# Changing an antibody Fv against the YjdM C-terminal domain

Our target is a bacterial YjdM C-terminal domain-containing protein.

Target sequence: MSKKKNFDEEDESKFAVYDSNGTLLAEGDTVLIIKDLKVKGGGTLKRGTKIKGIRLSDGAEGVLGNADGMKGLSIRAEYVKKA

Starting Fv, with VH and VL each numbered sequentially: VH: QVQLQQSGDDLVKPGASVKLSCKASGYDFIFYTIDWIKQRPGQGLEWIGRILPNIGLTYYNEIFKGKATLTVDISSSTAYIQLSSLSSEDSAVYFCARDRVGSYALAYWGQGTSVTVSS VL: DIQMTQSPASLSASVGETVTITCRTSGDVYRALAWYQQKQGKSPQLLVYNAKKLADGVPSRFSGSGSVTQYTLKISSLQPEDFGNYYCQHYTIQLSTFGGGTKVEIK

Co-folded model of the target and the binder:
Amino acid sequence: MSKKKNFDEEDESKFAVYDSNGTLLAEGDTVLIIKDLKVKGGGTLKRGTKIKGIRLSDGAEGVLGNADGMKGLSIRAEYVKKA
Amino acid sequence: QVQLQQSGDDLVKPGASVKLSCKASGYDFIFYTIDWIKQRPGQGLEWIGRILPNIGLTYYNEIFKGKATLTVDISSSTAYIQLSSLSSEDSAVYFCARDRVGSYALAYWGQGTSVTVSS
Amino acid sequence: DIQMTQSPASLSASVGETVTITCRTSGDVYRALAWYQQKQGKSPQLLVYNAKKLADGVPSRFSGSGSVTQYTLKISSLQPEDFGNYYCQHYTIQLSTFGGGTKVEIK
Repeated sequence: MSKKKNFDEEDESKFAVYDSNGTLLAEGDTVLIIKDLKVKGGGTLKRGTKIKGIRLSDGAEGVLGNADGMKGLSIRAEYVKKA
Repeated sequence: QVQLQQSGDDLVKPGASVKLSCKASGYDFIFYTIDWIKQRPGQGLEWIGRILPNIGLTYYNEIFKGKATLTVDISSSTAYIQLSSLSSEDSAVYFCARDRVGSYALAYWGQGTSVTVSS
Repeated sequence: DIQMTQSPASLSASVGETVTITCRTSGDVYRALAWYQQKQGKSPQLLVYNAKKLADGVPSRFSGSGSVTQYTLKISSLQPEDFGNYYCQHYTIQLSTFGGGTKVEIK
């Protein structure tokens, strides 16, 4: 089944995201920002900020969620640790 | 346009240290990695390490711990590698490279800096 | 740590042929694998990332495939400019590892 963009959907379901400590992350986990971090759009996430109920995507900025009133965050996994 | 401009080639004596630079332009420096790669003459690619400028986080290939030190100067958008206690095994071309959007794959490479260690 | 075995170490082929280069890993790398081309005296260039995604500006005659522990770079209709060295790379947050390389020579 071909479709959208030049992206092949087959075999896209398997990937792993590891936090800054090498701990495997799962959908729905809570993570903590490990150090004050600038985000795209100019905001800053403070060390210790929680991102609850994360979603994961295949890529360098693969930790998805909301925190500190910011929505739609996409964060590199090396900037977080599992709570 | 993304560019990584590396410092000029060096001829150095055994036992010395050298610091190589990689000046980035054409993108927002803090949101991408800078990786360093060694290639000895006629040999393959060897990953040295990675620095994430946003928070200064570094990762090293175990065999380069104690040999290589990665740093950045955010104000000048420049990454550095310092190589210590140089020996003939350190004679190589050293590349810096930036990851691509959405992956740790290395989409942009500097031109390389040749380091020659000779008596 | 993941061990990478790239094969063949070298190959010779004529213009117009299809060639295949393989990268085998000691454990599941979850398609976190890239392919690079390096021509003599030049910097490497990214061809494929995340196992099968073609990098910008790379001709469609290059394709990547594979999963788990076996990954393949295919060059269809080999051109004179395709000779050089090819490297696979596995990457994680903390580490990257290159394969040993494949030299492609044009007959």

Every structure and outcome here is a computed prediction, and none comes from an experiment.

## VH: G to W at position 102

We begin with G to W at VH position 102, which is predicted to be strongly deleterious. This CDR-H3 glycine makes a backbone-to-backbone hydrogen bond with target A60. With tryptophan, the Fv has no reliable placement on the target, so we cannot see what goes wrong. We keep the starting design as our lead.

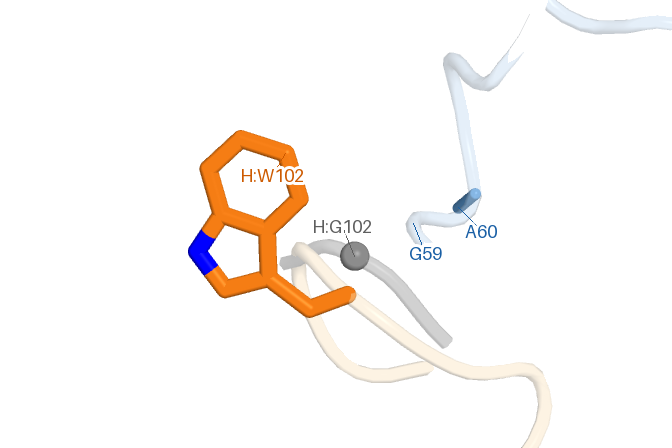
G to W at VH position 102, with the old side chain in gray, the new in orange, and target residues G59 and A60 in blue. Throughout, dashed lines are the polar contacts of just the one model drawn; some don't hold up in repeat predictions, and the text doesn't count them.

## VH: F to Y at 31, Y to F at 104; VL: N to D at 50

Now take F to Y at VH position 31, Y to F at VH position 104, and N to D at VL position 50. Computed binding goes down sharply.

In the lead, VH F31 lies against target V39 and K40, VH Y104 hydrogen-bonds to target E78, and VL N50 grazes target D58. Phenylalanine lacks the hydroxyl for that bond, and aspartate could repel D58. But the new pose is uncertain, and we cannot single out a cause.

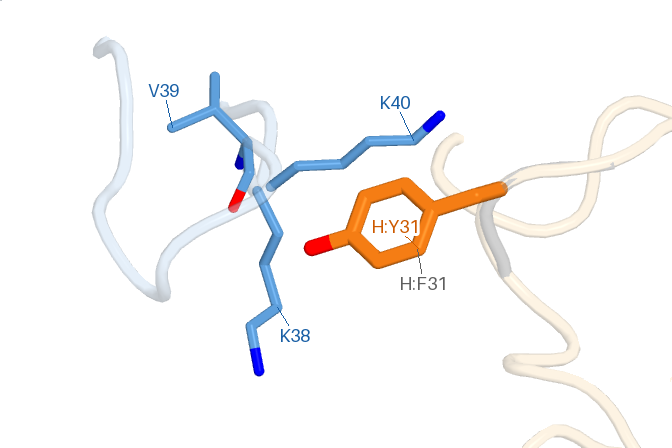
F to Y at VH position 31, laid onto the earlier pose, with target K38, V39 and K40.

## VH: G to R at position 102

With G to R at VH position 102, predicted affinity decreases, though less than with tryptophan. A long, charged side chain replaces the glycine bonded to target A60. Again there is no dependable pose to explain the loss, and the lead stands.

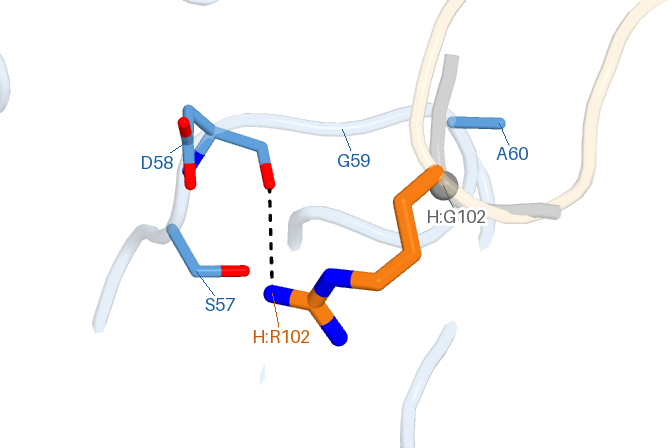
G to R at VH position 102, with target S57 through A60.

## VH: N to P at 54; VL: I to N at 93, Q to Y at 94

This design combines N to P at VH position 54, I to N at VL position 93, and Q to Y at VL position 94. The modelled interaction gets much weaker.

VH N54, in CDR-H2, hydrogen-bonds to the backbone of target K38, which proline's side chain cannot do. In CDR-L3, I93 rests against target Y18, A77 and E78, while Q94 skims the target's D19–G22 loop. The new arrangement is unresolved, and any of the changes could be responsible.

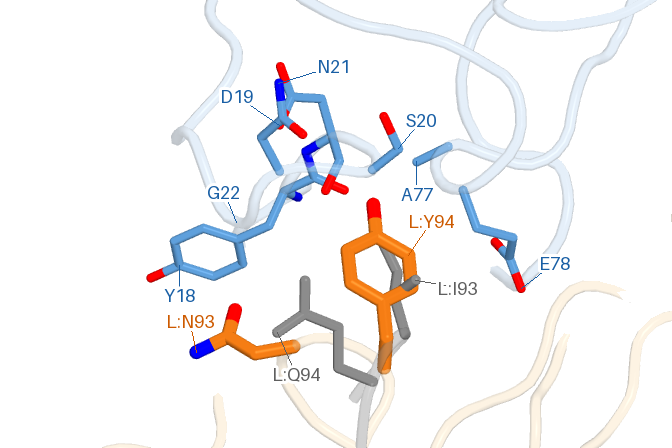
Q to Y at VL position 94 and I to N at VL position 93, laid onto the earlier pose, with target Y18 through G22, A77 and E78.

## VH: D to E at position 99

Next, D to E at VH position 99 is predicted to be beneficial. Both acids form a salt bridge from CDR-H3 to target R76, and glutamate's extra methylene may let the charges meet more comfortably. Notice that the gain comes even though VH G102 loses its bond to target A60 and VH Y104 loses its packing with target E78. This becomes the current lead.

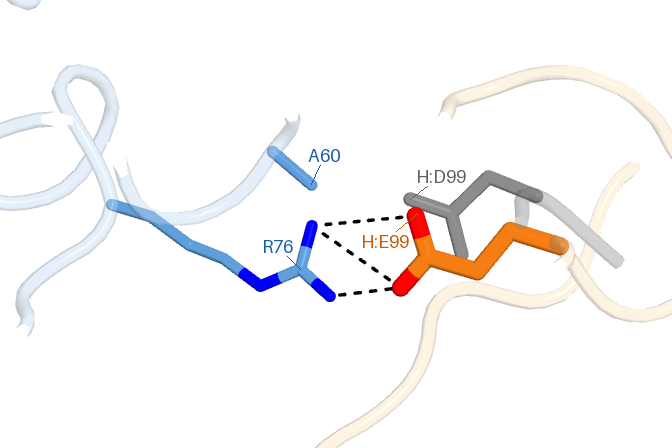
D to E at VH position 99, with target A60 and R76.

## VH: Y to F at position 59

Changing Y to F at VH position 59 is predicted to be neutral. Either ring leans against target E78 from CDR-H2, suggesting that the hydroxyl adds little in this design. The bond between VH G102 and target A60 returns, without a clear benefit. We keep tyrosine.

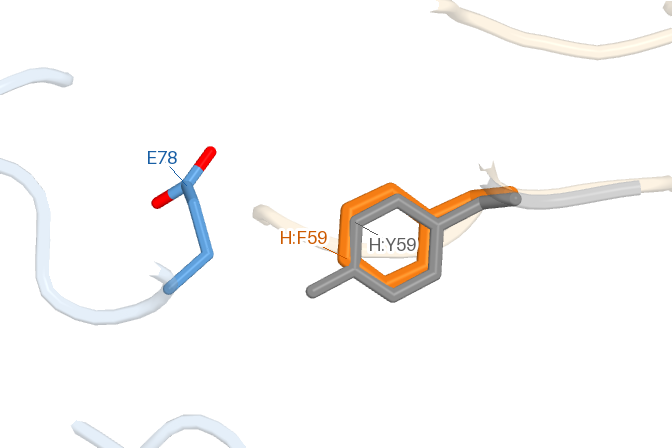
Y to F at VH position 59, with target E78.

## VL: R to W at position 31

For R to W at VL position 31, computed binding goes down. In the current lead, this CDR-L1 arginine has no persistent target contact, nor does its replacement, so the contacts don't explain the result. Arginine does pair with target E12 in the starting design, so its charge may still matter. It stays.

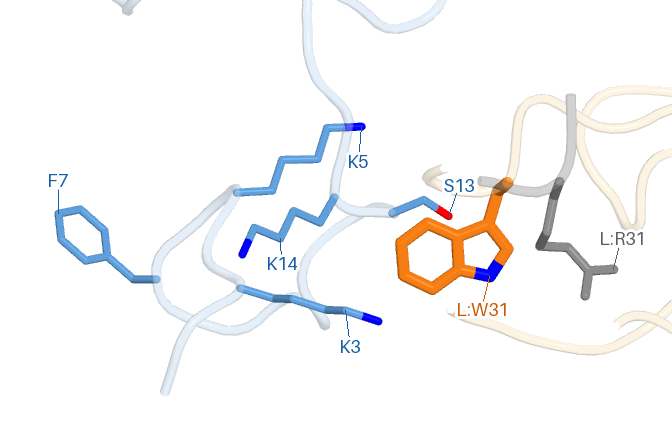
R to W at VL position 31, with target K3, K5, F7, S13 and K14.

## VH: T to F at 33; VL: A to G at 32, I to A at 93

Here we have T to F at VH position 33, A to G at VL position 32, and I to A at VL position 93. Together they are predicted to stabilize the complex.

In CDR-H1, threonine only brushes target R76, whereas phenylalanine sits against both R76 and E78. Long charged side chains offer surfaces that a ring can cover. VL position 32 makes no lasting contact either way, and VL A93 still touches target E78.

Elsewhere, VH N54 gains a hydrogen bond to target Y79, and VH Y59 gains one to the backbone of target S20. VH L52 shifts from target E78 to R76, and VH Y104 leaves target A60. We cannot divide the credit, and all three changes enter the current lead.

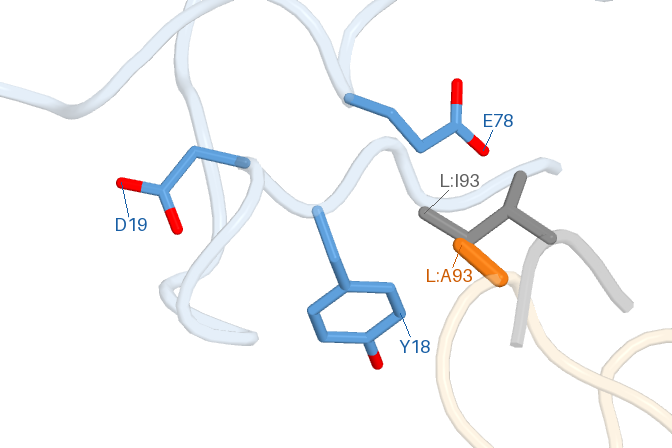
I to A at VL position 93, with target Y18, D19 and E78.

## VH: N to W at 54, I to Y at 55, L to K at 57

Consider N to W at position 54, I to Y at position 55, and L to K at position 57, all in VH. Predicted affinity decreases steeply.

In the current lead, VH N54 bonds to target K38 and Y79, VH I55 nestles among target I34, K35, L37 and Y79, and VH L57 meets target E78. Larger rings might crowd this patch, but without a trustworthy pose that remains a guess. We leave these changes behind.

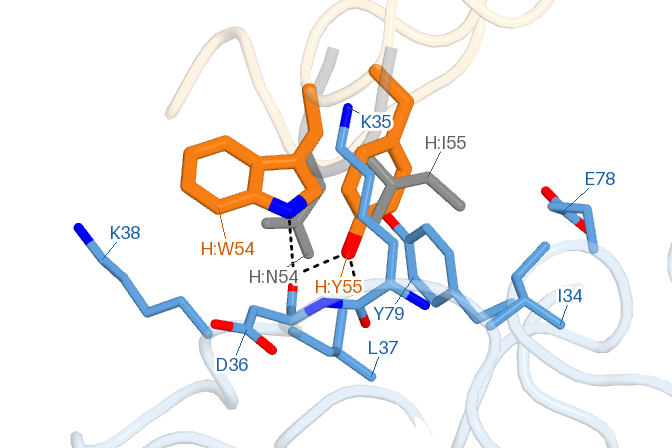
I to Y at VH position 55 and N to W at VH position 54, with target I34 through K38, E78 and Y79.

## VH: V to E at position 101

With V to E at VH position 101, the modelled interaction is about as strong as before. Valine has no regular partner, while glutamate forms a salt bridge from CDR-H3 to target K40. Why no gain? Perhaps pairing the charges only repays the cost of drawing them out of water. We keep valine.

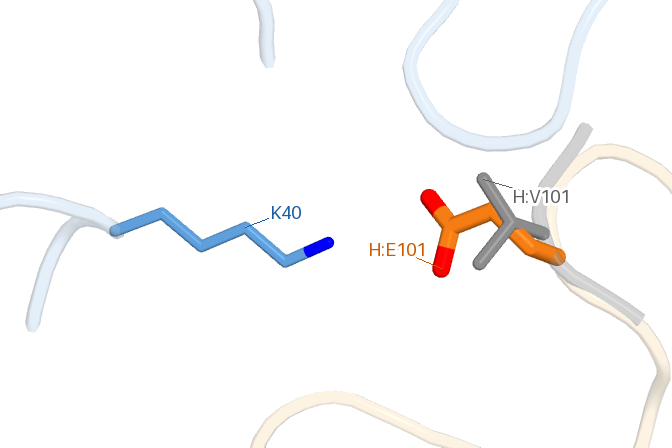
V to E at VH position 101, with target K40.

## VL: Q to N at position 94

When we change Q to N at VL position 94, predicted affinity increases. Glutamine hydrogen-bonds to the backbone of target D19, and asparagine keeps that bond while also engaging the backbone of G22. The shorter amide seems to fit this loop better.

Nearby, VL A93 moves from target E78 to Y18, VH Y59 settles against target S20, and VH Y104 regains target A60. This is now the current lead.

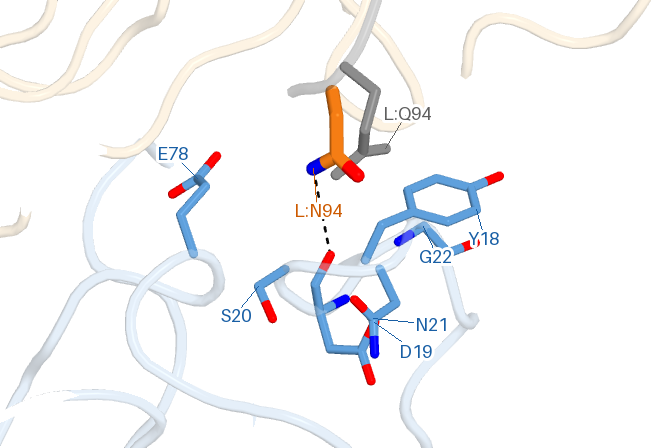
Q to N at VL position 94, with target Y18 through G22 and E78.

## VH: L to M at 52, N to I at 54, I to H at 55

This design carries L to M at position 52, N to I at position 54, and I to H at position 55, all in VH. It is predicted to destabilize the complex severely.

VH L52 normally rests on target R76 and Y79. Isoleucine at 54 cannot make asparagine's side-chain hydrogen bonds, and histidine at 55 brings polarity toward target I34 and L37. Either could hurt, but the pose is too uncertain to tell. The lead stands.

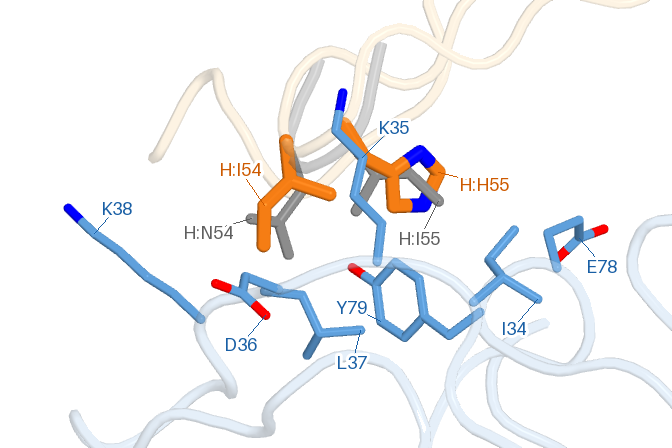
I to H at VH position 55 and N to I at VH position 54, laid onto the earlier pose, with target I34 through K38, E78 and Y79.

## VH: S to H at position 103

The change of S to H at VH position 103 is predicted to be neutral. Serine grazes target A60, and histidine only skims G59 and A60. Restoring the backbone bond from VH G102 to A60 again brings no clear advantage, so serine stays.

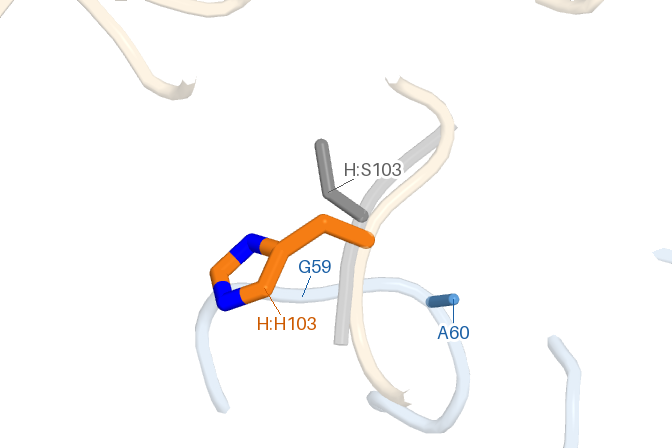
S to H at VH position 103, with target G59 and A60.

## VH: G to F at position 102

For G to F at VH position 102, computed binding holds roughly level. Both residues make only glancing contact with target G59 and A60. So bulk alone cannot explain the tryptophan and arginine results. Those changes were made in the starting design, where the glycine was bonded to A60, and that context may matter. We keep glycine.

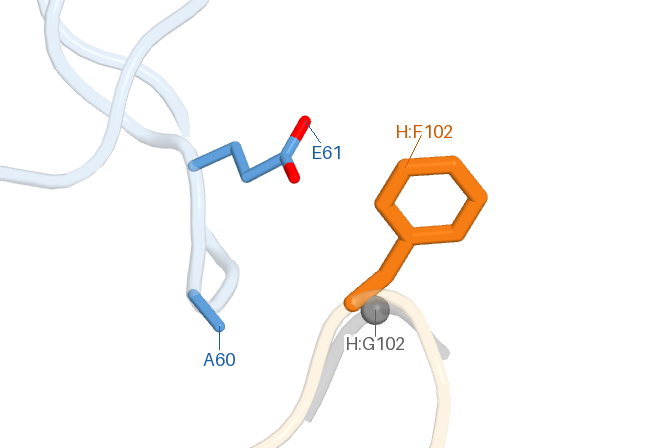
G to F at VH position 102, with target A60 and E61.

## VH: I to T at position 30

With I to T at VH position 30, the modelled interaction gets far weaker. In CDR-H1, isoleucine lies against target K38, while the smaller, polar threonine leaves it and just brushes Y79. VH F31 also loses its backbone hydrogen bond to target R76, and VH I55 loses target L37. The isoleucine may therefore help seat its neighbors, and we retain it.

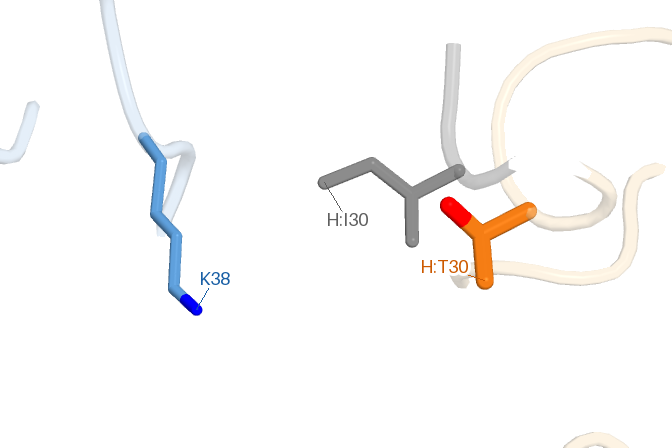
I to T at VH position 30, with target K38.

## What this target wants

The best design carries F33 and E99 in VH, and G32, A93 and N94 in VL. Its predicted binding is far better than at the start, and its interface is modelled with confidence.

Final sequence: VH: QVQLQQSGDDLVKPGASVKLSCKASGYDFIFYFIDWIKQRPGQGLEWIGRILPNIGLTYYNEIFKGKATLTVDISSSTAYIQLSSLSSEDSAVYFCARERVGSYALAYWGQGTSVTVSS VL: DIQMTQSPASLSASVGETVTITCRTSGDVYRGLAWYQQKQGKSPQLLVYNAKKLADGVPSRFSGSGSVTQYTLKISSLQPEDFGNYYCQHYTANLSTFGGGTKVEIK

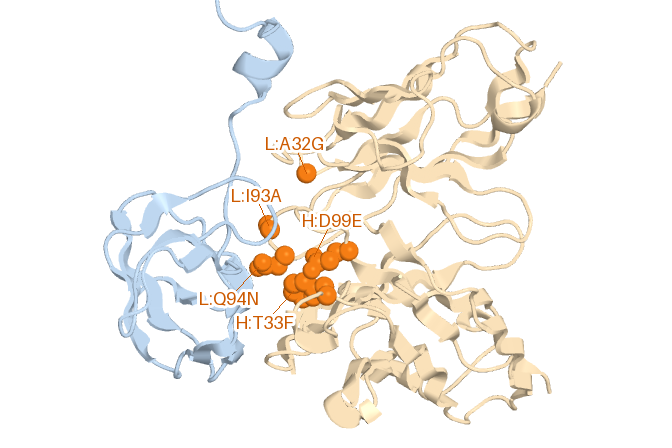
The final complex, with the target in pale blue, the Fv in pale orange, and side chains that differ from the start as orange spheres.

The predictions favor nonpolar side chains along the target's I34–K40 stretch, supplied by VH I30, F31 and I55, with the small amide of VH N54 bonding to target K38 and Y79. At target R76 they favor glutamate at VH 99. Target E78 takes a hydrogen bond from VH Y104 and lies against VH F33, though neither residue is tested alone. In VL, they favor asparagine at 94 for the backbone of the target's D19–G22 loop, and arginine over tryptophan at 31, near target E12.

They argue against threonine at VH 30 and against replacing several CDR-H2 residues at once. At VH 102, tryptophan and arginine are disfavored in the starting design, and phenylalanine later adds nothing. Extra contacts from VH 101 and 103 also bring no predicted gain, even when one is a salt bridge.